Researcher: The target is a STAS domain-containing protein from Desulfobacula sp.: MEPSVSIKDITIKNINGKTVLGPVTSLTHKNCEQLERFFKNLLTKGVVDIVIDMKSVPLLDSCALELLVEMKNQLKKKGSDLIISDMNDVCTDILVCVKLINEFKIISTKKSRL

The starting binder is a nanobody, numbered sequentially along its chain: QVQLQESGGGLVQPGGSLRLSCIASGRTDDVLLLGWFRQVPGKERTFVSGIILVIGKTYYVNSVKGRFTISRDRAKNTVYLQMNSLKPEDTAVYYCAALSKSPLTFYWGQGTQVTVSS

A model of the two together, with the target as the first chain:
């Protein structure tokens, strides 16, 4: 079996008319660059309904935070907003502590009708 | 600028226990999170456990939950990692880490070796 050549660090899916970008591991400088590249490509195609799926991101650092802020700013310039989904507790608490939690639209996709 | 000094590593049998300590000094008022990462040769450092200092909340990677306990001594700017029920896969260099707030930046200690082997 030949291993896949790509470090496929970002998944892309279309769900309910939204483009969902999902980092599959921690956001390193390499993943941040790849995520930024995908995001900019979507903008050139006129895609503005974008969700960043954060379920596989264990911690935030300045690279990830700066990228999320820039993506939000670019989407707001186009009349939209960035949606972040499934952020873990430590990342959420980091955003609270740096007073940025209210700057992002954060949702959970594990809604339950149990 | 945060300086971190770890201690407490060593050699232990499977099922054994170790307690790691980390003393933080310097600009400790800017530290948001203190915690532990570990690194196996040839691999990246991975998160183990941490405390967000202002709220006192603790966090653990799933593979250590229930076996490792992080705690702090507020008076000494010291964080501890109590490691129980140690397994060979816990063998690594353990690094104390501080995440500063402005900017969000990691600072690292020198690391302390933990070896779990018969």
């Amino acid at each position: 079996m030949e291993p896949s050549v790509s470090i496929k660090d970002i998944t892309i899916k279309n769900i309910n008319g939204k483009t969902v970008l999902g980092p599959v591991t921690s956001l390193t400088h390499k993943n941040c660059e790849q995520l930024e590249r995908f995001f900019k490509n979507l903008l050139t195609k006129g895609v503005v309904d974008i969700v960043i799926d954060m379920k596989s991101v264990p911690l935030l650092d300045s690279c990830a935070l700066e990228l999320l802020v820039e993506m939000k700013n670019q989407l707001k310039k186009k009349g939209s907003d960035l949606i972040i989904s499934d952020m873990n507790d430590v990342c959420t608490d980091i955003l609270v502590c740096v007073k940025l939690i209210n700057e992002f639209k954060i949702i959970s996709t594990k809604k339950s009708r149990l | 600028q945060v300086q971190l000094q770890e201690s407490g590593g060593g050699l232990v049998q499977p099922g054994g226990s170790l307690r790691l300590s980390c003393i933080a000094s310097g600009r400790t008022d800017d530290v948001l999170l203190l915690g532990w990462f570990r690194q196996v040769p040839g691999k990246e450092r991975t998160f183990v456990s941490g405390i967000i200092l202002v709220i006192g909340k603790t966090y653990y990677v799933n593979s250590v939950k229930g076996r490792f306990t992080i705690s702090r001594d507020r008076a000494k700017n010291t964080v501890y990692l109590q490691m129980n029920s140690l397994k060979p896969e816990d063998t690594a260099v353990y690094y104390c880490a501080a995440l500063s707030k402005s900017p969000l930046t990691f600072y690292w200690g020198q690391g302390t070796q933990v070896t779990v082997s018969s």

Where do they meet?

Modeller: All structures and binding effects here are computed, not measured. Binder CDR1 and CDR2 meet a helical stretch of the target, including Val90, Asp93, Ile94 and Cys97. CDR3 reaches target Asp61, Ser62 and Leu65, while framework Phe37 and Phe47 cover target Leu59.

Researcher: What does Lys101Gly + Leu104Glu do to the binder? Lys101 grazes target Cys97. Leu104 contacts target Asp61, Ser62, Leu65 and Ile94, with its backbone hydrogen-bonded to Ser62.

Modeller: The variant ranks far lower, with no reliable placement on the target. Glutamate probably suits neither the hydrophobic surroundings nor the negative charge of target Asp61.

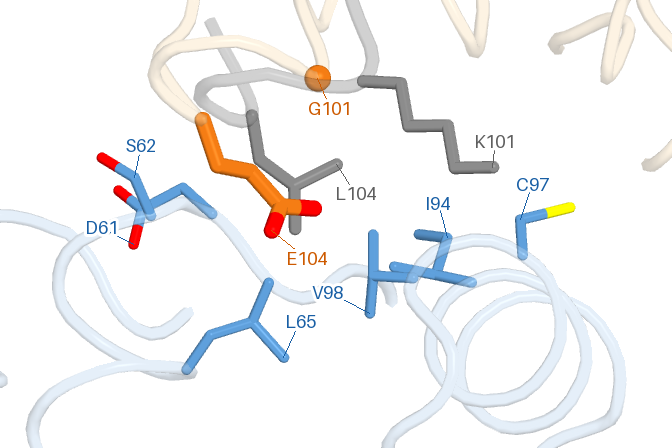
Lys101Gly + Leu104Glu, with old side chains gray, new ones orange, and target residues including Asp61, Ser62 and Cys97 blue. Here and below, any dashes link polar atoms that lie close in one sampled model; a bond that most other predictions lack is treated as absent in the text.

Researcher: And Leu33Phe + Ile52Leu + Leu99Ile? Ile52 rests against target Asp93, Leu33 brushes target Val90, and Leu99 brushes target Leu60 and Ile94.

Modeller: This is predicted to impair binding. The pose is uncertain, but all three positions stay hydrophobic, so shape may be the problem.

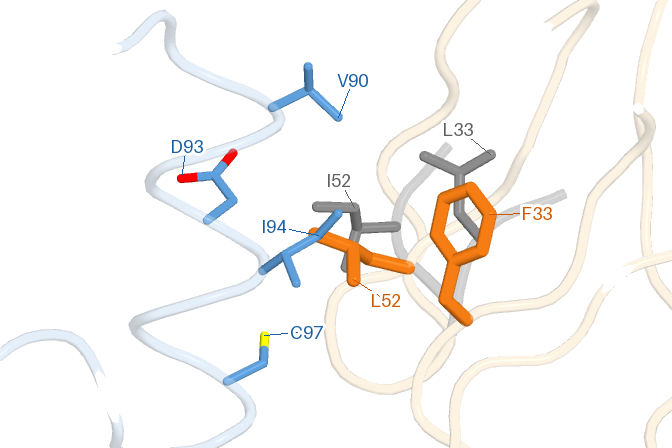
Leu33Phe + Ile52Leu beside target Val90, Asp93 and Ile94.

Researcher: What about Lys57His + Tyr59Lys + Leu99Ile? Lys57 forms a salt bridge with target Asp93. Tyr59 hydrogen-bonds to that aspartate and also lies against target Asp89 and Val90.

Modeller: The modelled interaction gets much weaker, and no convincing complex emerges. Replacing both polar partners of target Asp93 is a plausible cause.

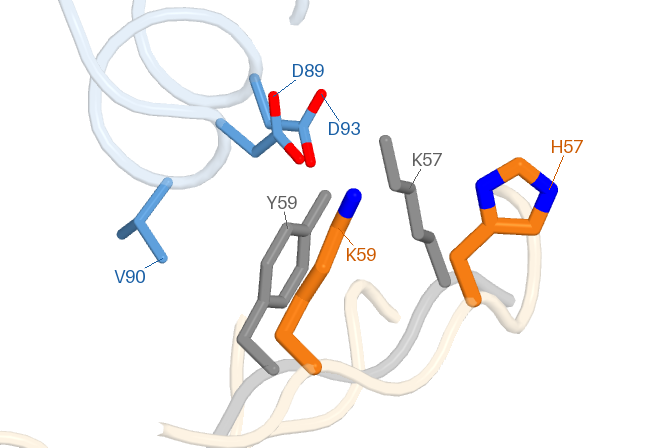
Lys57His + Tyr59Lys with target Asp89, Val90 and Asp93.

Researcher: How does Leu33Arg + Leu104Gly fare, replacing the leucines beside target Val90 and Ser62?

Modeller: It ranks far lower, without a dependable pose. Glycine removes a packing side chain, and arginine may bring charge into a nonpolar spot.

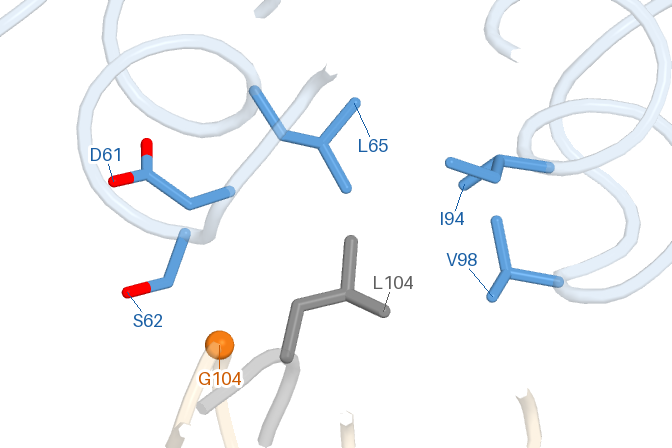
Leu104Gly, overlaid on the earlier design's pose, near target Ser62, Leu65 and Ile94.

Researcher: And Lys101Arg + Leu104Gly, pairing that glycine with a change beside target Cys97?

Modeller: Expected affinity falls, though less steeply, and placement is again unclear. Arginine preserves the charge, so I suspect the missing leucine.

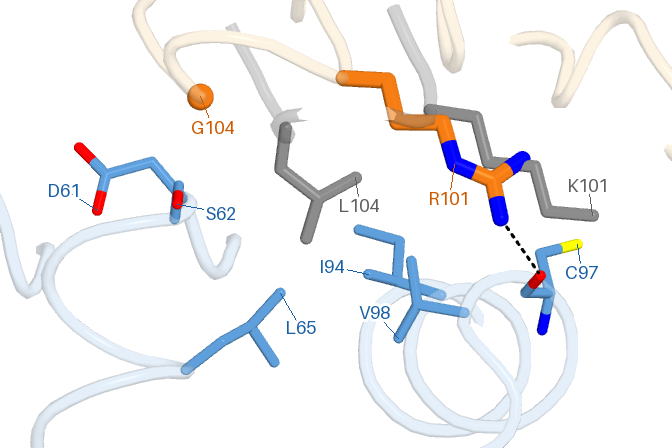
Lys101Arg + Leu104Gly with target Ser62, Leu65 and Cys97.

Researcher: What about Thr105Val + Phe106Leu? Thr105 has no lasting contact, while Phe106 leans on target Leu59.

Modeller: This ranks higher and replaces the starting design as the current lead. Neither new residue touches the target consistently, so contacts don't explain the gain.

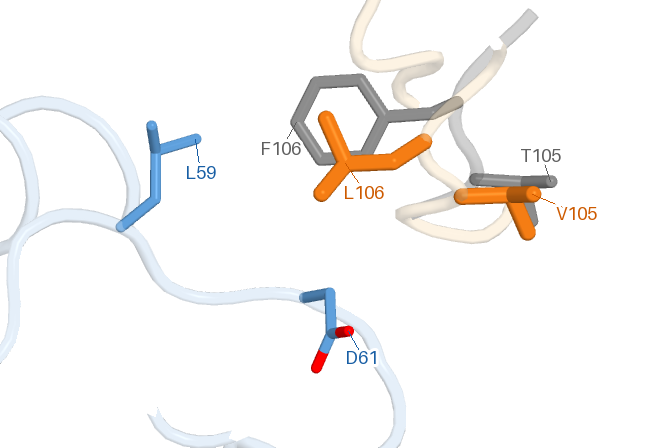
Thr105Val + Phe106Leu near target Leu59 and Asp61.

Researcher: What happens with Leu32Ile + Lys57Glu? Leu32 sits against target Ile94 and Cys97, and Lys57 pairs with target Asp93.

Modeller: Predicted binding is greatly impaired, with no trustworthy pose. Glutamate probably repels the aspartate, although the reshaped residue 32 could contribute.

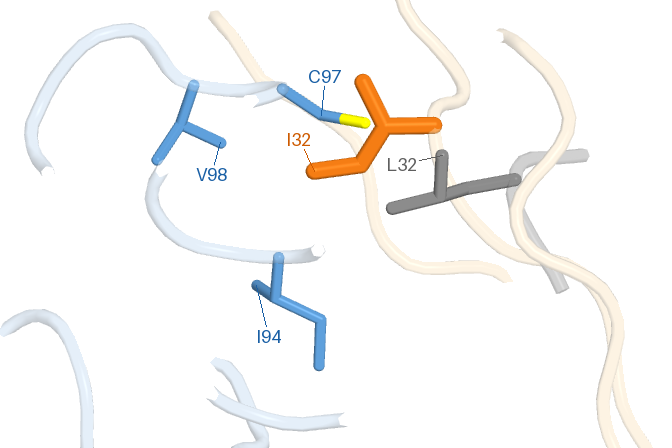
Leu32Ile beside target Ile94, Cys97 and Val98.

Researcher: And Leu32Ile + Ile52Leu + Tyr59Leu? The old residues line the target's helical stretch between Asp89 and Cys97.

Modeller: It ranks far below the current lead and cannot be placed reliably. Leucine lacks tyrosine's ring and hydroxyl, which may cost both packing and the hydrogen bond to target Asp93.

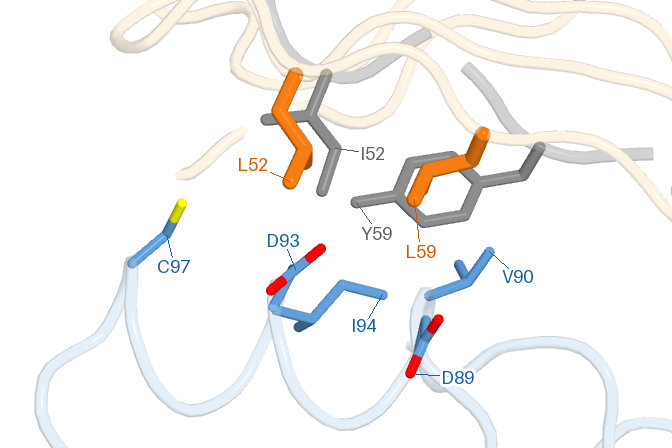
Ile52Leu + Tyr59Leu with target Asp89, Val90 and Asp93.

Researcher: How about Leu99Val + Leu104Tyr? In the current lead, Leu99 contacts target Ile94, and Leu104 contacts target Asp61, Ser62, Ile94 and Val98.

Modeller: The modelled interaction gets weaker. Val99 only skims target Leu59. Tyr104 hydrogen-bonds to the backbone of target Leu60 and lies against Leu60, Asp61, Ser62, Leu65 and Ile94. That apparently fails to offset losing the hydrogen bonds to target Ser62 and the packing from binder position 99.

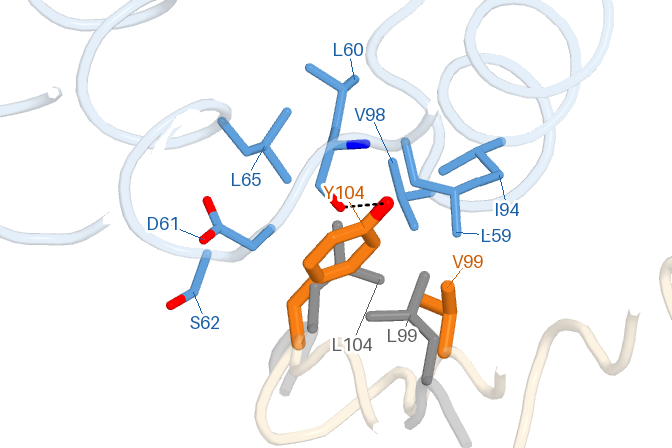
Leu99Val + Leu104Tyr among target Leu59, Leu60, Ser62 and Ile94.

Researcher: And Leu33Gln + Leu99Phe? Leu33 lightly touches target Leu59 and Val90, while Leu99 meets target Ile94.

Modeller: These changes are expected to reduce affinity sharply. No clear pose results; glutamine may be too polar here, or phenylalanine too bulky.

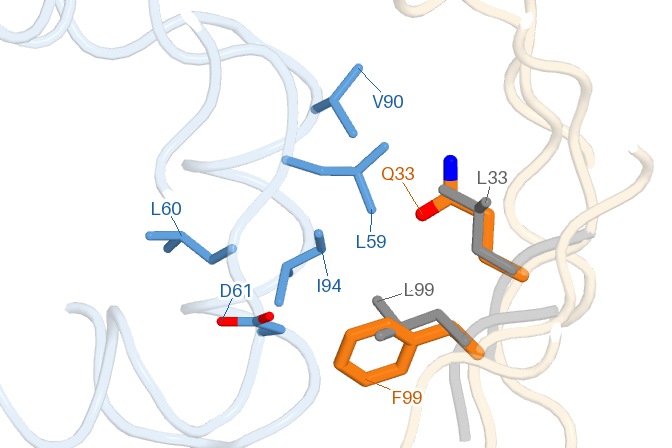
Leu33Gln + Leu99Phe, superimposed on the earlier design's pose, near target Leu59, Val90 and Ile94.

Researcher: What of Leu33Ile + Ile52Pro + Tyr59Met, where the old residues gather around target Val90 and Asp93?

Modeller: The variant ranks much lower, its placement unresolved. Proline could distort CDR2, and methionine cannot reproduce tyrosine's hydrogen bond.

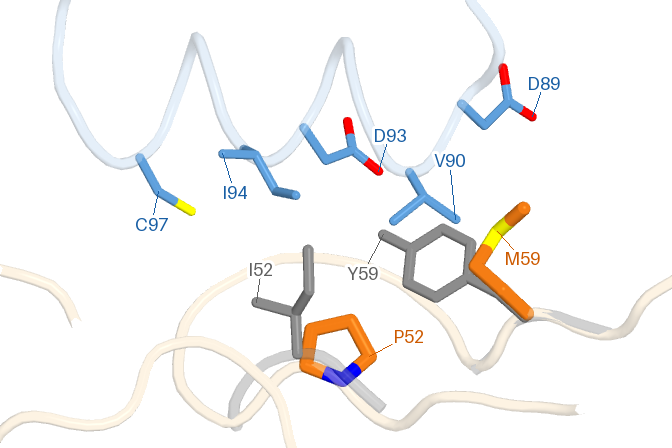
Ile52Pro + Tyr59Met, laid over the earlier design's pose, with target Asp89, Val90 and Asp93.

Researcher: And Leu99Ile + Val105Thr + Leu106Phe? Of these, only Leu99 has a steady contact, with target Ile94.

Modeller: The modelled interaction gets far weaker, with no credible pose. This amounts to the starting design plus Leu99Ile, suggesting that isoleucine's branching near the backbone fits poorly, besides the earlier gain being undone.

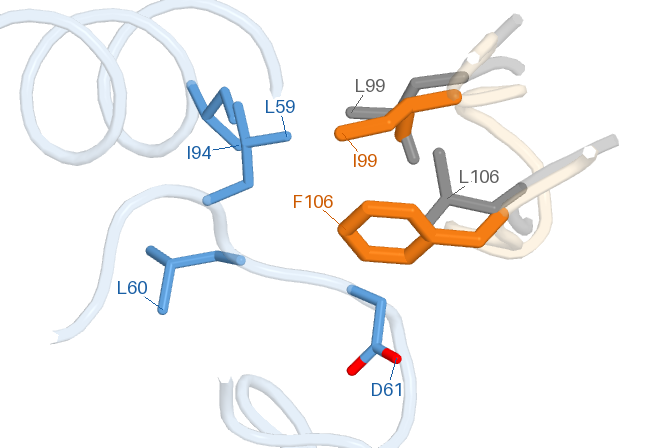
Leu99Ile + Leu106Phe beside target Leu59, Asp61 and Ile94.

Researcher: What does Ile55Leu + Gly56Asp do? In CDR2, Ile55 just reaches target Asp93, and Gly56 has no persistent contact.

Modeller: It is predicted to improve binding and becomes the current lead. Leu55 settles against target Asp93 and Cys97, and binder Phe47 gains contact with target Val90. Asp56 has no steady partner, so leucine's reach may explain the gain, though neither change appears alone.

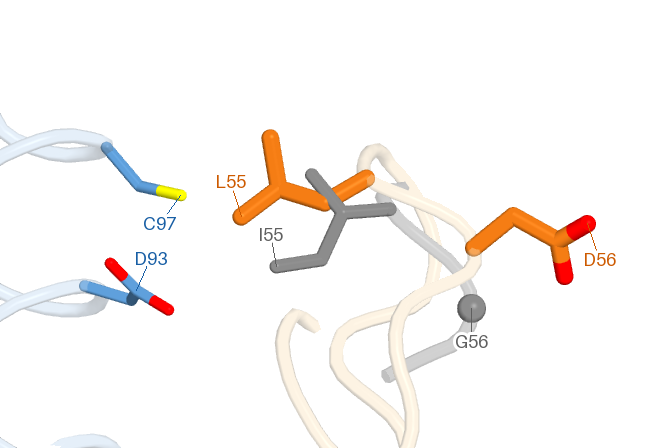
Ile55Leu + Gly56Asp with target Asp93 and Cys97.

Researcher: And Val31Ile + Lys101His + Pro103Thr? Val31 makes no stable contact, Lys101 grazes target Cys97 and Val98, and Pro103 grazes target Ser62.

Modeller: Together they are expected to enhance affinity, and all three join the current lead. Their own contacts stay the same. Binder Leu99 gains target Asp61, while Leu104 gains target Leu65 but loses a hydrogen bond to Ser62, keeping the one between backbones. CDR3 may sit differently, but the cause is unclear.

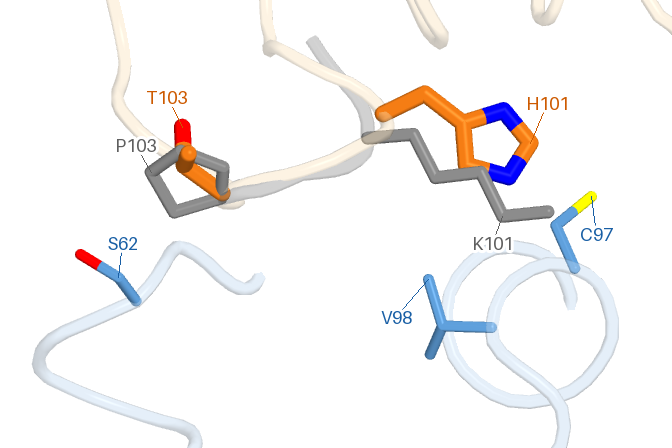
Lys101His + Pro103Thr near target Ser62, Cys97 and Val98.

Researcher: How about Thr103Lys + Leu104Ala? Thr103 brushes target Ser62, and Leu104 nestles against target Asp61, Ser62 and Leu65.

Modeller: This ranks far lower. Lys103 still brushes target Ser62, and Ala104 hydrogen-bonds to it but loses target Asp61 and Leu65. Binder His101 gains a hydrogen bond to the backbone of target Cys97, while Phe47 loses target Val90. Hydrogen bonds seemingly cannot replace leucine's packing.

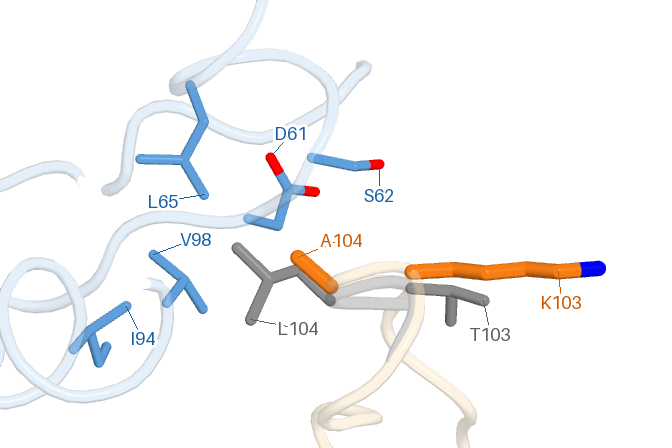
Thr103Lys + Leu104Ala with target Asp61, Ser62 and Leu65.

Researcher: And Tyr59Phe + Leu99His + Thr103Ser? Tyr59 hydrogen-bonds to target Asp93, Leu99 contacts target Leu59, Asp61 and Ile94, and Thr103 skims target Ser62.

Modeller: Predicted affinity drops steeply, and the pose is uncertain. Losing the tyrosine hydroxyl or putting polar histidine into a largely hydrophobic site could each be responsible.

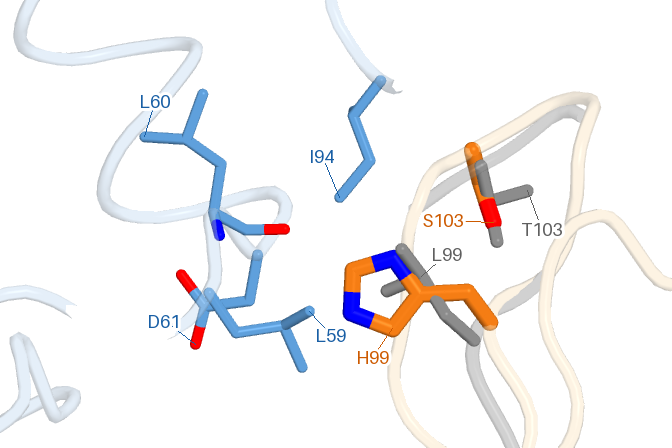
Leu99His + Thr103Ser near target Leu59, Asp61 and Ile94.

Researcher: What about Leu32Ile + Ile52Arg + Leu99Ile? Both leucines touch target Ile94, and Ile52 touches target Asp93.

Modeller: The modelled interaction gets much weaker, with no reliable placement. Arginine might be too large despite its complementary charge, and the isoleucines may disturb packing.

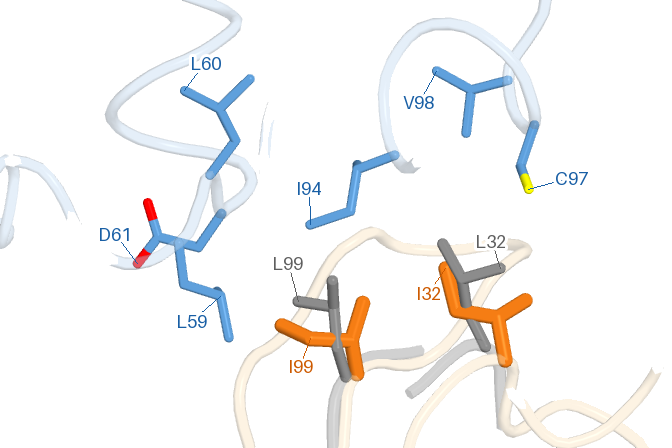
Leu32Ile + Leu99Ile, overlaid on the earlier design's pose, with target Leu59, Ile94 and Cys97.

Researcher: Which design ranks highest overall?

Modeller: The one carrying Val31Ile + Ile55Leu + Gly56Asp + Lys101His + Pro103Thr + Thr105Val + Phe106Leu. It ranks far above the start, and its interface is predicted with moderate confidence.

Its sequence is: QVQLQESGGGLVQPGGSLRLSCIASGRTDDILLLGWFRQVPGKERTFVSGIILVLDKTYYVNSVKGRFTISRDRAKNTVYLQMNSLKPEDTAVYYCAALSHSTLVLYWGQGTQVTVSS

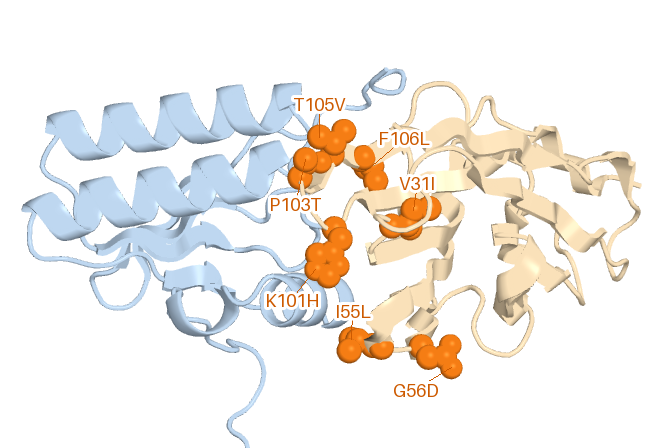
The final complex, with the target pale blue, the binder pale orange, and side chains differing from the start as orange spheres.

Researcher: What does this target want from a binder?

Modeller: The predictions favor surrounding target Asp93 with a positive charge from binder Lys57, a hydroxyl-bearing ring from Tyr59, and aliphatic packing from Ile52 and Leu55. They favor leucines at binder positions 32, 99 and 104, covering target Leu59, Leu65, Ile94 and Cys97, with the backbone of 104 bonded to target Ser62. In the final model, binder Leu33, Phe37 and Leu106 also enclose target Leu59, Phe47 meets target Pro58 and Val90, and Glu44 hydrogen-bonds to target Ser26.

The gains come from changes around this core. Because changes arrive in groups, individual effects remain inferences, but the predictions argue against placing acidic residues opposite target Asp61 or Asp93, shrinking binder Leu104, or replacing binder Tyr59. Even swapping leucine for isoleucine at binder position 32 or 99 appears only in lower-ranking variants.